Refining a minibinder against an Fe2OG dioxygenase domain

The surface this binder covers is made largely of loops, with a short strand carrying an exposed tryptophan and a few helical turns nearby. It belongs to an Fe2OG dioxygenase domain-containing protein from the Terrabacteria group, and it offers both aromatic side chains to pack against and backbone groups available for hydrogen bonding.

Target sequence: MKEQPIVLHAEPFVAQYEQIITPAECRELIELAKQHIQPAQFFGHTGERKSDFTWLPHYSYGIVSRVSERIASIMTLPLNHAEPLQAARYEVGGKFDAHMDCYNTGTEYGRERVEHGGQRIYTAILYLNVVEAGGETVFPSLNLTVTPSEGKLLIFENCKRGTNEPHPLSMHEGCAVHEGEKWIATLWFREKPQY

Starting binder, 86 residues: EEAVYAQDPDDPFAQYLIYLERAFPRLLKSDDEEESIERFRAEAIPAALAEVARMGSDDPDAAARFIENALPFIDAMIDAYRRRRR

The two are predicted to dock like this:
């Protein structure tokens, strides 16, 4: 039986699900991620993203496959269309400035990615902990604010319905963390199978 | 108004992991578990070096760090394969 979403917006579709994994699963994933995370600068980011993160293959560690398969099942999407699970930590001052998740086909890099694996059509963000202050996900064009909570899943469309064209209203930001820390795990679902 | 695409320079490592997940089923076709694992290892490391070369970095430390970050996942995928065969 599929879990029932809380629908926040119809087009682009934005919805959340409460507690899709247990607190123990959240902790297990955090402990695994701690062994692998690197600062965003290691991956070429600058001041627009202040976080530490890593990628985790779907079928490597048991917790990764369980979480990734759970998300894909909830979304009724094939997991092999998703990029590896990205686990990220935001400390105080950690943020991710407003952006769209789609690859930019105005660049050769973006065109190559879309050509080989398709555009990012859905984003799934799994919140792994409660943030004492800050760290909300905000969609400024939709006037939506999503507050982190343990095991909450946020899903949204990145593209205009029925196309691979970026939806400008999907623009979102990870607001600065003011107190505590924020852990999330993200899956990006592409148009085509990745494996 | 100032819509900005995610700059995703970390995509090369993600693409490498996708490659590993794509290669994994193809390389594990042998009934001989150790032969299958050997083939996977033999392909996984050169693929990482190829991805580093594709990135265009001349920094040998960048290649070493990429490989060092990849090794735990290669091992974890092999362990997952063994668990499924049990």
């Amino acid at each position: 039986m599929k879990e029932q979403p809380i629908v926040l917006h119809a087009e682009p579709f934005v919805a959340q699900y409460e507690q899709i994994i247990t607190p123990a699963e959240c902790r297990e994933l955090i402990e695994l991620a701690k062994q692998h995370i690197q600062p965003a600068q290691f991956f070429g980011h600058t001041g627009e993203r202040k976080s530490d993160f890593t990628w985790l293959p779907h079928y490597s560690y048991g917790i990764v496959s369980r979480v990734s398969e759970r998300i894909a099942s909830i979304m009724t999407l094939p997991l092999n269309h998703a990029e590896p699970l990205q686990a990220a930590r935001y400390e105080v001052g950690g943020k991710f400035d407003a952006h769209m998740d789609c690859y930019n086909t105005g660049t050769e890099y973006g065109r190559e990615r879309v050509e080989h694996g398709g555009q990012r059509i859905y984003t799934a963000i799994l919140y792994l902990n409660v943030v004492e202050a800050g760290g909300e996900t905000v969609f400024p064009s939709l006037n939506l604010t999503v507050t982190p909570s343990e095991g909450k899943l946020l899903i949204f469309e990145n593209c205009k319905r029925g196309t691979n064209e970026p939806h400008p209203l999907s623009m979102h930001e990870g607001c600065a963390v003011h107190e505590g820390e924020k852990w999330i795990a993200t899956l990006w679902f592409r148009e085509k199978p990745q494996y | 108004e100032e819509a900005v695409y995610a700059q995703d320079p970390d995509d090369p490592f993600a693409q490498y992991l996708i490659y590993l997940e794509r290669a994994f089923p193809r390389l594990l076709k042998s009934d001989d578990e150790e032969e299958s694992i050997e083939r996977f290892r033999a392909e996984a490391i050169p693929a990482a070096l190829a991805e580093v070369a594709r990135m265009g970095s001349d920094d040998p430390d960048a290649a070493a760090r990429f490989i060092e970050n990849a090794l735990p996942f290669i091992d974890a995928m092999i362990d997952a394969y063994r668990r499924r065969r049990r």

All structures and binding effects described here come from computation, and none has been measured.

The binder's N-terminal loop pairs its backbone with that of target M100. Helix 1 lies across target W55, P57 and P84, while helix 3 meets target H36, S60 and Y61. Each trial makes substitutions in the template, meaning the best binder so far, and is judged against it.

Trial 1 makes F13→K + A14→Y in helix 1, where both original residues rest against target W55. The pair is strongly disfavored by the calculation, which can no longer place the binder reliably. Lysine may be a poor replacement for an aromatic partner of the tryptophan, or tyrosine may overfill the space that alanine occupies.

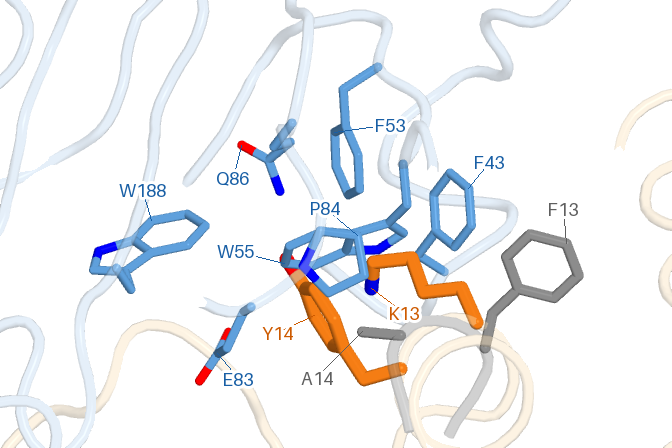
F13→K + A14→Y laid onto the template's pose near target F43, W55 and P84, with old side chains in gray, new ones in orange and target residues in blue. Throughout, dashed lines are the polar contacts of just the one model drawn; only those that persist from model to model count as bonds in the text.

Trial 2 tries D10→M + M77→Q. Binder D10, in the loop, grazes target F43, and M77 in helix 3 lies against target S60. The variant comes out behind in the prediction. M10 reaches target Y109 and the backbone of binder Q7 bonds to target H45, while Q77 only brushes target P57 and Y59. These mixed changes offer no clear explanation.

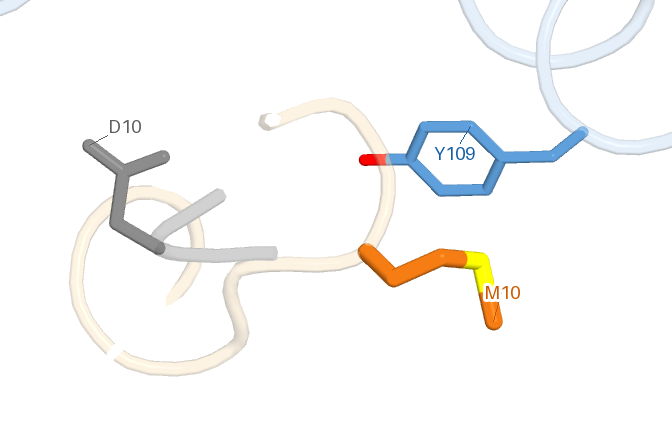
D10→M beside target Y109, with the old binder laid onto the new pose.

Trial 3 brings Q15→Y + E21→Q to helix 1. Q15 touches target R113, while E21 sits among target P57, H58 and Y195 and hydrogen bonds to the backbone of H58 and Y59. The change is predicted to be neutral. Y15 adds a hydrogen bond to target R113, and Q21 keeps everything except the bond to Y59. A negative charge at position 21 therefore seems dispensable.

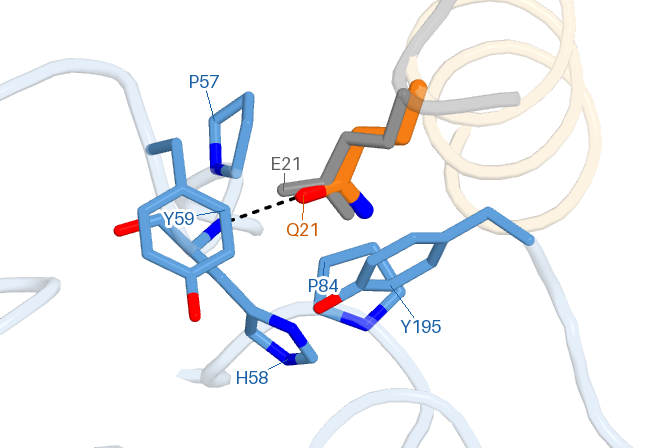
E21→Q among target P57, H58, Y59 and Y195.

In trial 4 the substitutions are R22→K + A80→P. R22 in helix 1 leans on target Y195 and bonds to the backbone of Q194, and A80 in helix 3 skims target Y59 and S60. The modelled interaction gets weaker. K22 retains only the packing, and P80 has no lasting contact. The lost hydrogen bond could matter, as could proline's tendency to distort a helix.

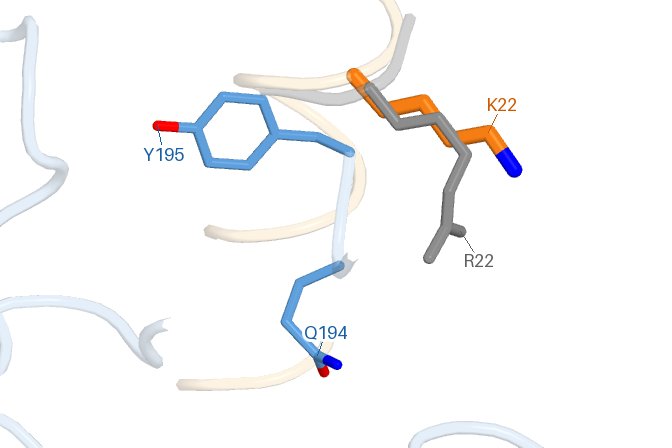
R22→K next to target Q194 and Y195.

Trial 5 combines D10→H + E21→R, replacing the aspartate at the edge of target F43 and the glutamate bonded to the target backbone at H58 and Y59. This is predicted to be highly deleterious, and no dependable bound arrangement emerges. Arginine may be too long or too positive for the site around position 21, though the histidine cannot be ruled out.

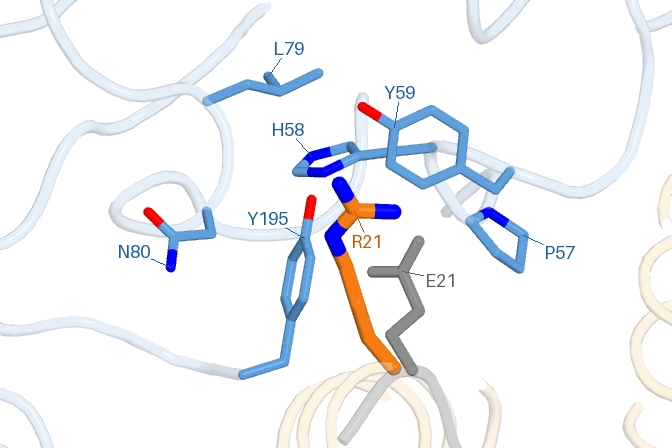
E21→R laid onto the template's pose near target P57, H58, Y59 and Y195.

Trial 6 makes E21→M + M77→T, changing that same glutamate along with the methionine that touches target S60. The variant comes out ahead in the prediction and becomes the template. M21 gives up the hydrogen bonds but packs against target P84 as well as P57, H58 and Y195. T77 makes no stable contact, binder F24 now meets target Y59, and binder Q15 and I18 lose some packing. A flexible nonpolar chain plausibly suits this cluster of target rings, although the threonine may also contribute.

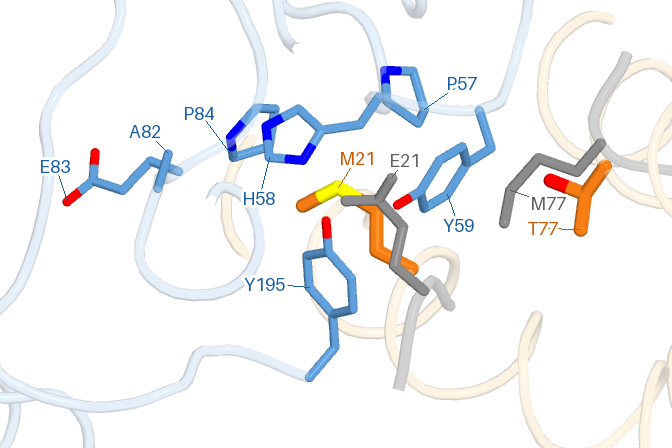
E21→M + M77→T with target P57, H58, Y59, P84 and Y195.

Trial 7 tests Q7→P + L17→F. Q7 lightly touches the target loop around H45, whereas L17 in helix 1 nestles among target W55, L56, P57 and P84. The modelled interaction gets much weaker, and the binder's placement becomes uncertain. A rigid phenyl ring may not fit where leucine does, and proline could bend the binder loop away from its pairing with target M100.

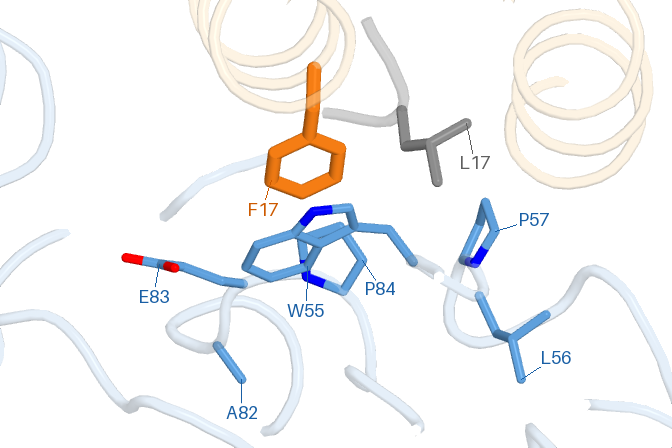
L17→F among target W55, L56, P57 and P84.

Trial 8 introduces Q15→N + A76→F. In this template Q15 hydrogen bonds to target R113, and A76 in helix 3 sits against target S60 and Y61. The calculation strongly disfavors the pair. N15 bonds to target Y109 and R113, and helix 1 gains some packing, but F76 touches only target S60, and binder F73 loses target H36 and Y61. The bulky ring probably pries helix 3 away from the surface.

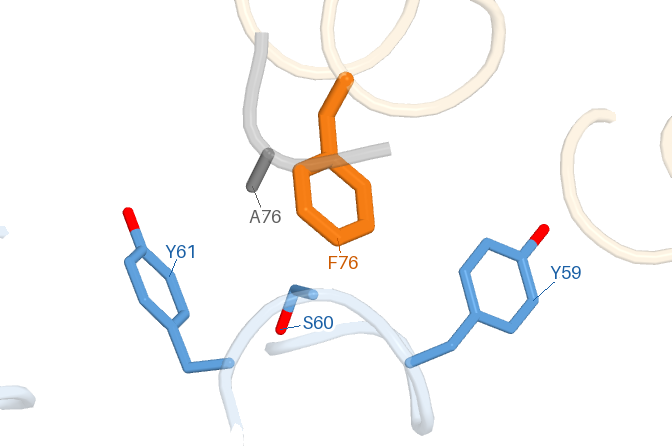
A76→F beside target Y59, S60 and Y61.

Trial 9 alters the loop with D8→N + D11→F. D8 forms a salt bridge with target R120, and D11 touches target F43 and bonds to W55. The prediction is essentially unchanged, so the template stays. The salt bridge disappears, F11 turns to target Y109 and R113, and binder D10 takes over at target F43 and W55. The loop seems able to offset losses by rearranging.

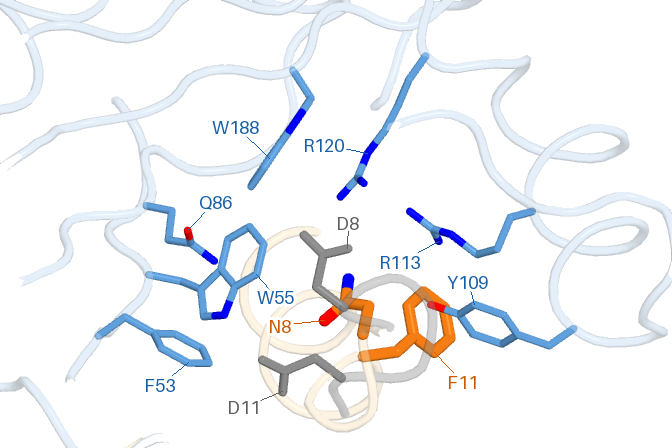
D8→N + D11→F with target W55, Y109, R113 and R120.

Trial 10 pairs Q7→N + P72→N, at the loop glutamine near target H45 and a helix 3 proline resting on target H36. The variant comes out level in the prediction. Both asparagines make only glancing contact, which suggests that the proline's packing contributes little.

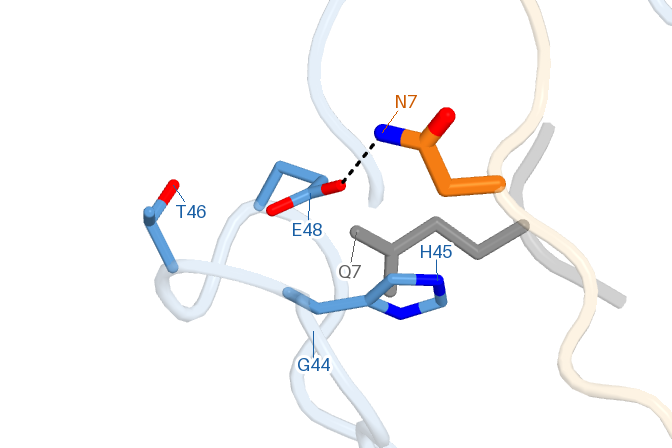
Q7→N near target G44, H45, T46 and E48.

Trial 11 makes R22→Y + F73→Y. Here R22 lies against target Y195, and F73 in helix 3 is surrounded by target H36, L56, P57 and Y61. The design falls far behind in the prediction. Yet both tyrosines keep the packing, and Y73 adds hydrogen bonds to target H36 and the backbone of W55. The contacts do not explain the result, though burying a hydroxyl may cost more than its bonds repay.

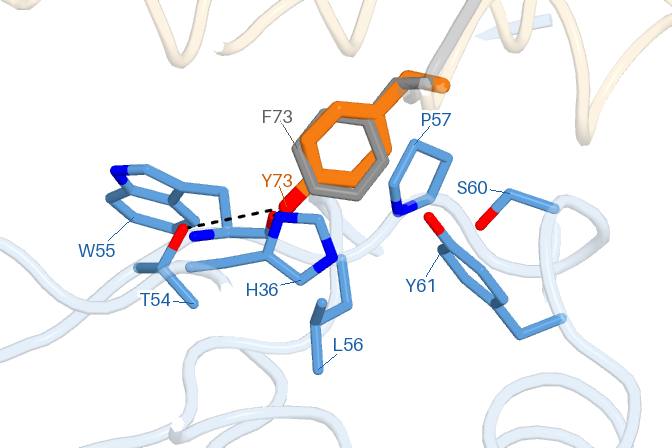
F73→Y among target H36, W55, L56, P57 and Y61.

Trial 12 applies Q7→N + D11→H to the loop, where Q7 skirts target H45 and D11 engages target F43 and W55. The effect is predicted to be neutral. N7 settles against target H45, H11 exchanges the bond to target W55 for one to the backbone of F42, and binder N69 bonds to target Q38. These polar arrangements appear roughly interchangeable.

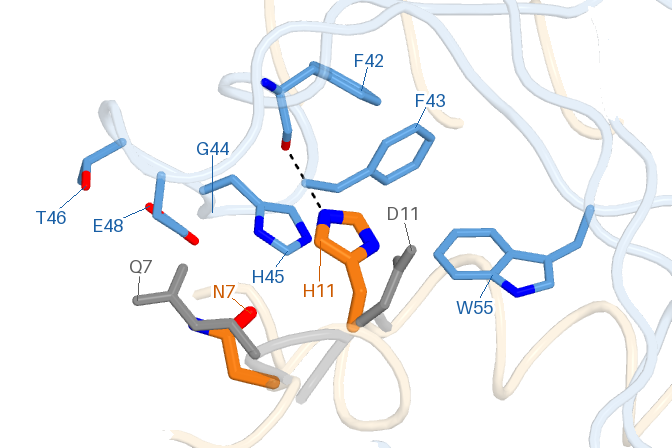
Q7→N + D11→H with target F42, F43, H45 and W55.

Trial 13 places A80→E + R84→E near the end of helix 3, where both residues just reach target Y59. The pair is predicted to be severely deleterious, leaving no trustworthy pose to inspect. The charge reversal at position 84, alone or with another acid a turn away, may upset the helix or repel acidic groups on the target.

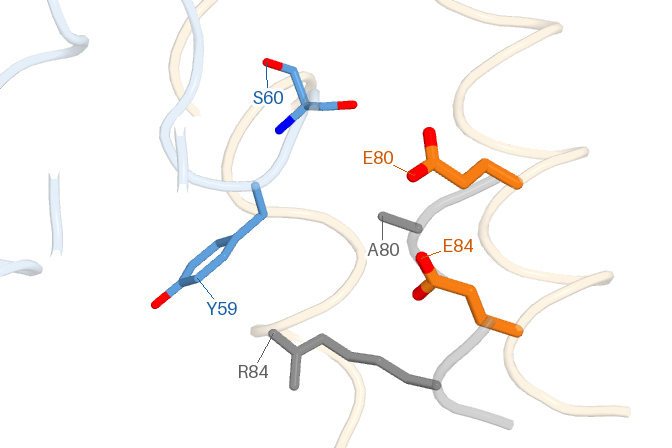
A80→E + R84→E laid onto the template's pose near target Y59 and S60.

Trial 14 tries L17→N + A80→N, changing the leucine among target W55, L56, P57 and P84 and the alanine near target Y59. The calculation favors this variant, and both substitutions enter the template. N17 preserves the packing and bonds to the backbone of target L56. N80 lies against target Y59 and S60, bonding to S65 and the S60 backbone. Binder R84 also gains a salt bridge to target E69, and binder N69 a bond to target H36. Compact amides probably satisfy polar groups without crowding them, but their separate effects are unknown.

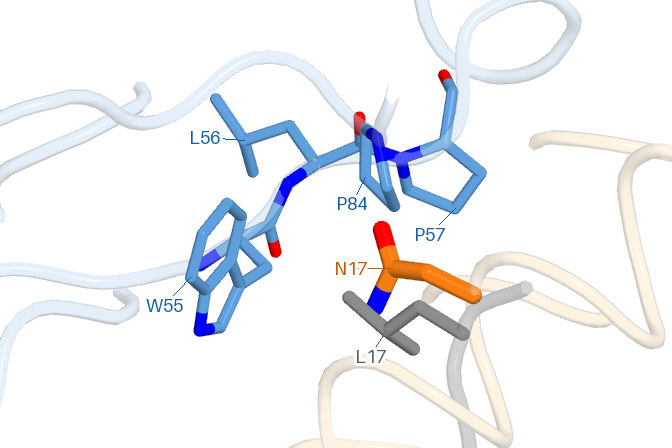
L17→N among target W55, L56, P57 and P84.

Trial 15 makes F13→Y + R22→S in helix 1. F13 now rests on target F43, and R22 contacts target Y195 and the Q194 backbone. The modelled interaction weakens sharply. Y13 shifts to target Q38, S22 lacks the bond to target Q194, and binder N17 loses its hold on target L56. Either substitution could be unseating the helix.

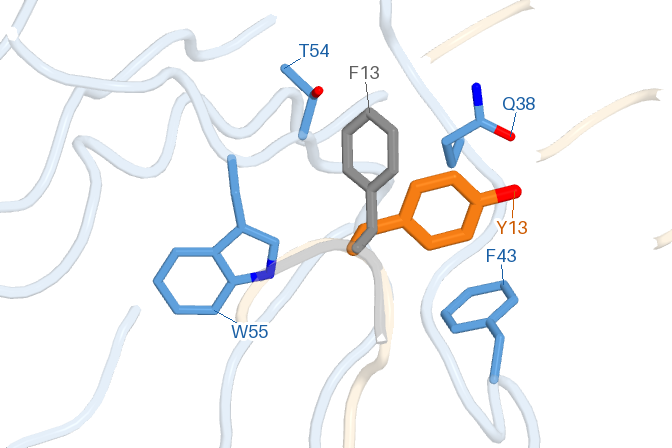
F13→Y near target Q38, F43, T54 and W55.

Trial 16 combines D8→Q + N69→M. D8 pairs with target R120 and bonds through its backbone to target Y109, while N69 in helix 3 bonds to target H36. The change is predicted to be beneficial and is carried forward. Q8 packs against target Y103 and bonds to the backbone of D101, C102 and N104, and M69 covers target Q38, F42 and F43. Binder A3 and Q7 also gain contacts. Better loop anchoring, the new nonpolar packing or both may outweigh the lost salt bridge.

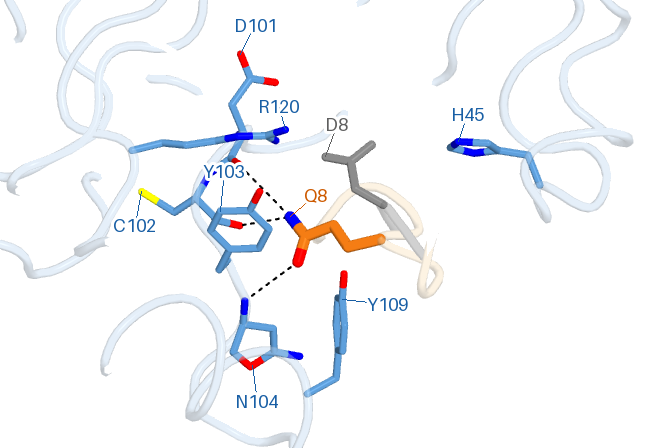
D8→Q with target D101, C102, Y103, N104 and R120.

Trial 17 tests D11→E + N80→E. D11 contacts target F43 and W55, and binder N80 bonds to target S60 and S65. The calculation shows no real preference, and the template is kept. E11 adds a bond to target H45, while E80 lies against target Y59 and S60 without hydrogen bonds. Gain and loss may cancel, or the bonds at position 80 may matter little.

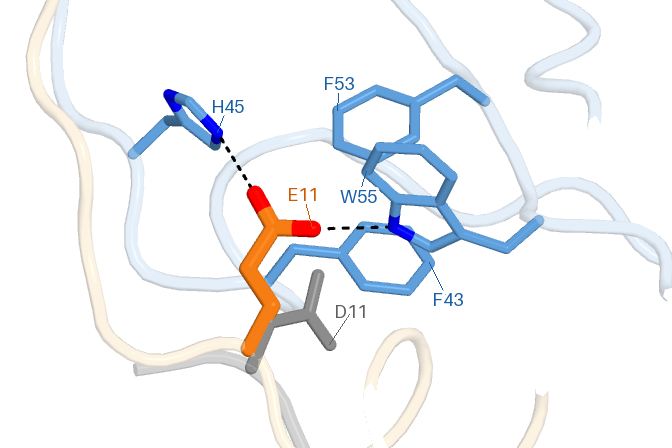
D11→E beside target F43, H45 and W55.

Trial 18 makes Q15→Y + M69→R. Q15 hardly reaches target R113, and M69 spans target Q38, F42 and F43. The variant comes out behind in the prediction. Y15 bonds to target R113, but R69 keeps only target Q38, and binder Q7 lets go of target H45 and T46. Since Q15→Y was part of a neutral pair earlier, the likelier cause is arginine's failure to cover the phenylalanines.

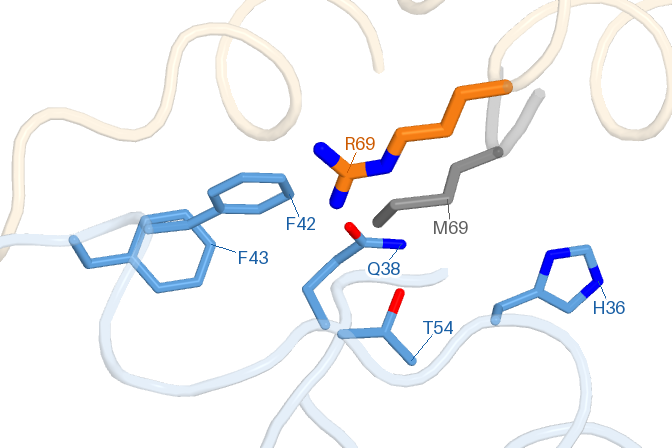
M69→R near target Q38, F42 and F43.

The best design is the template from trial 16, which carries D8→Q + L17→N + E21→M + N69→M + M77→T + A80→N. It comes out far ahead of the start in the prediction, and its interface is modelled with confidence.

Final binder: EEAVYAQQPDDPFAQYNIYLMRAFPRLLKSDDEEESIERFRAEAIPAALAEVARMGSDDPDAAARFIEMALPFIDATIDNYRRRRR

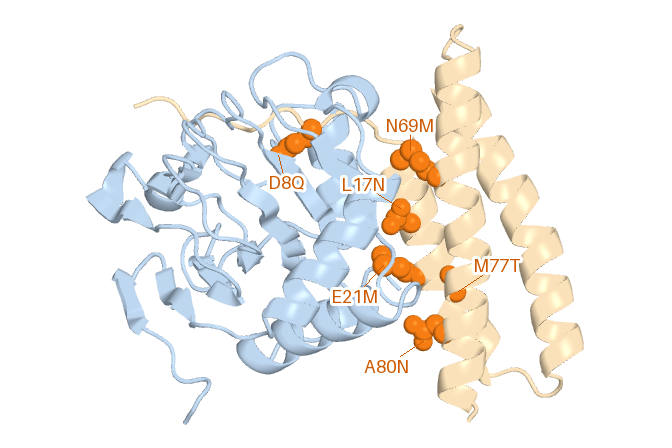
The final complex, with the target in pale blue, the binder in pale orange and the side chains that differ from the start as orange spheres.

Against this target, the predictions favor neutral amides facing exposed backbone and flexible nonpolar side chains facing rings, though every substitution was judged as part of a pair. In the binder's loop, V4 and A6 pair with the backbone of target M100, Y5 packs alongside, and glutamine at 8 reaches the target backbone from D101 to N104. Position 11 tolerates varied side chains.

In helix 1, the favored pattern is phenylalanine at 13 and a small residue at 14 over target W55, asparagine at 17 by target L56, methionine at 21 against target P57 and P84, and arginine at 22 by target Q194 and Y195. In helix 3, it is methionine at 69 on target F42 and F43, phenylalanine at 73, alanine at 76, a polar residue at 80, and arginine at 84 opposite target E69.

The predictions argue against designs with bulky rings at binder positions 14, 17 or 76, tyrosine in place of F13 or F73, arginine at 21 or 69, proline at 7 or 80, a replacement for R22, or an acid at 84. Extra hydrogen bonds alone do not ensure a better prediction, and the favored designs gain them while keeping the central packing intact.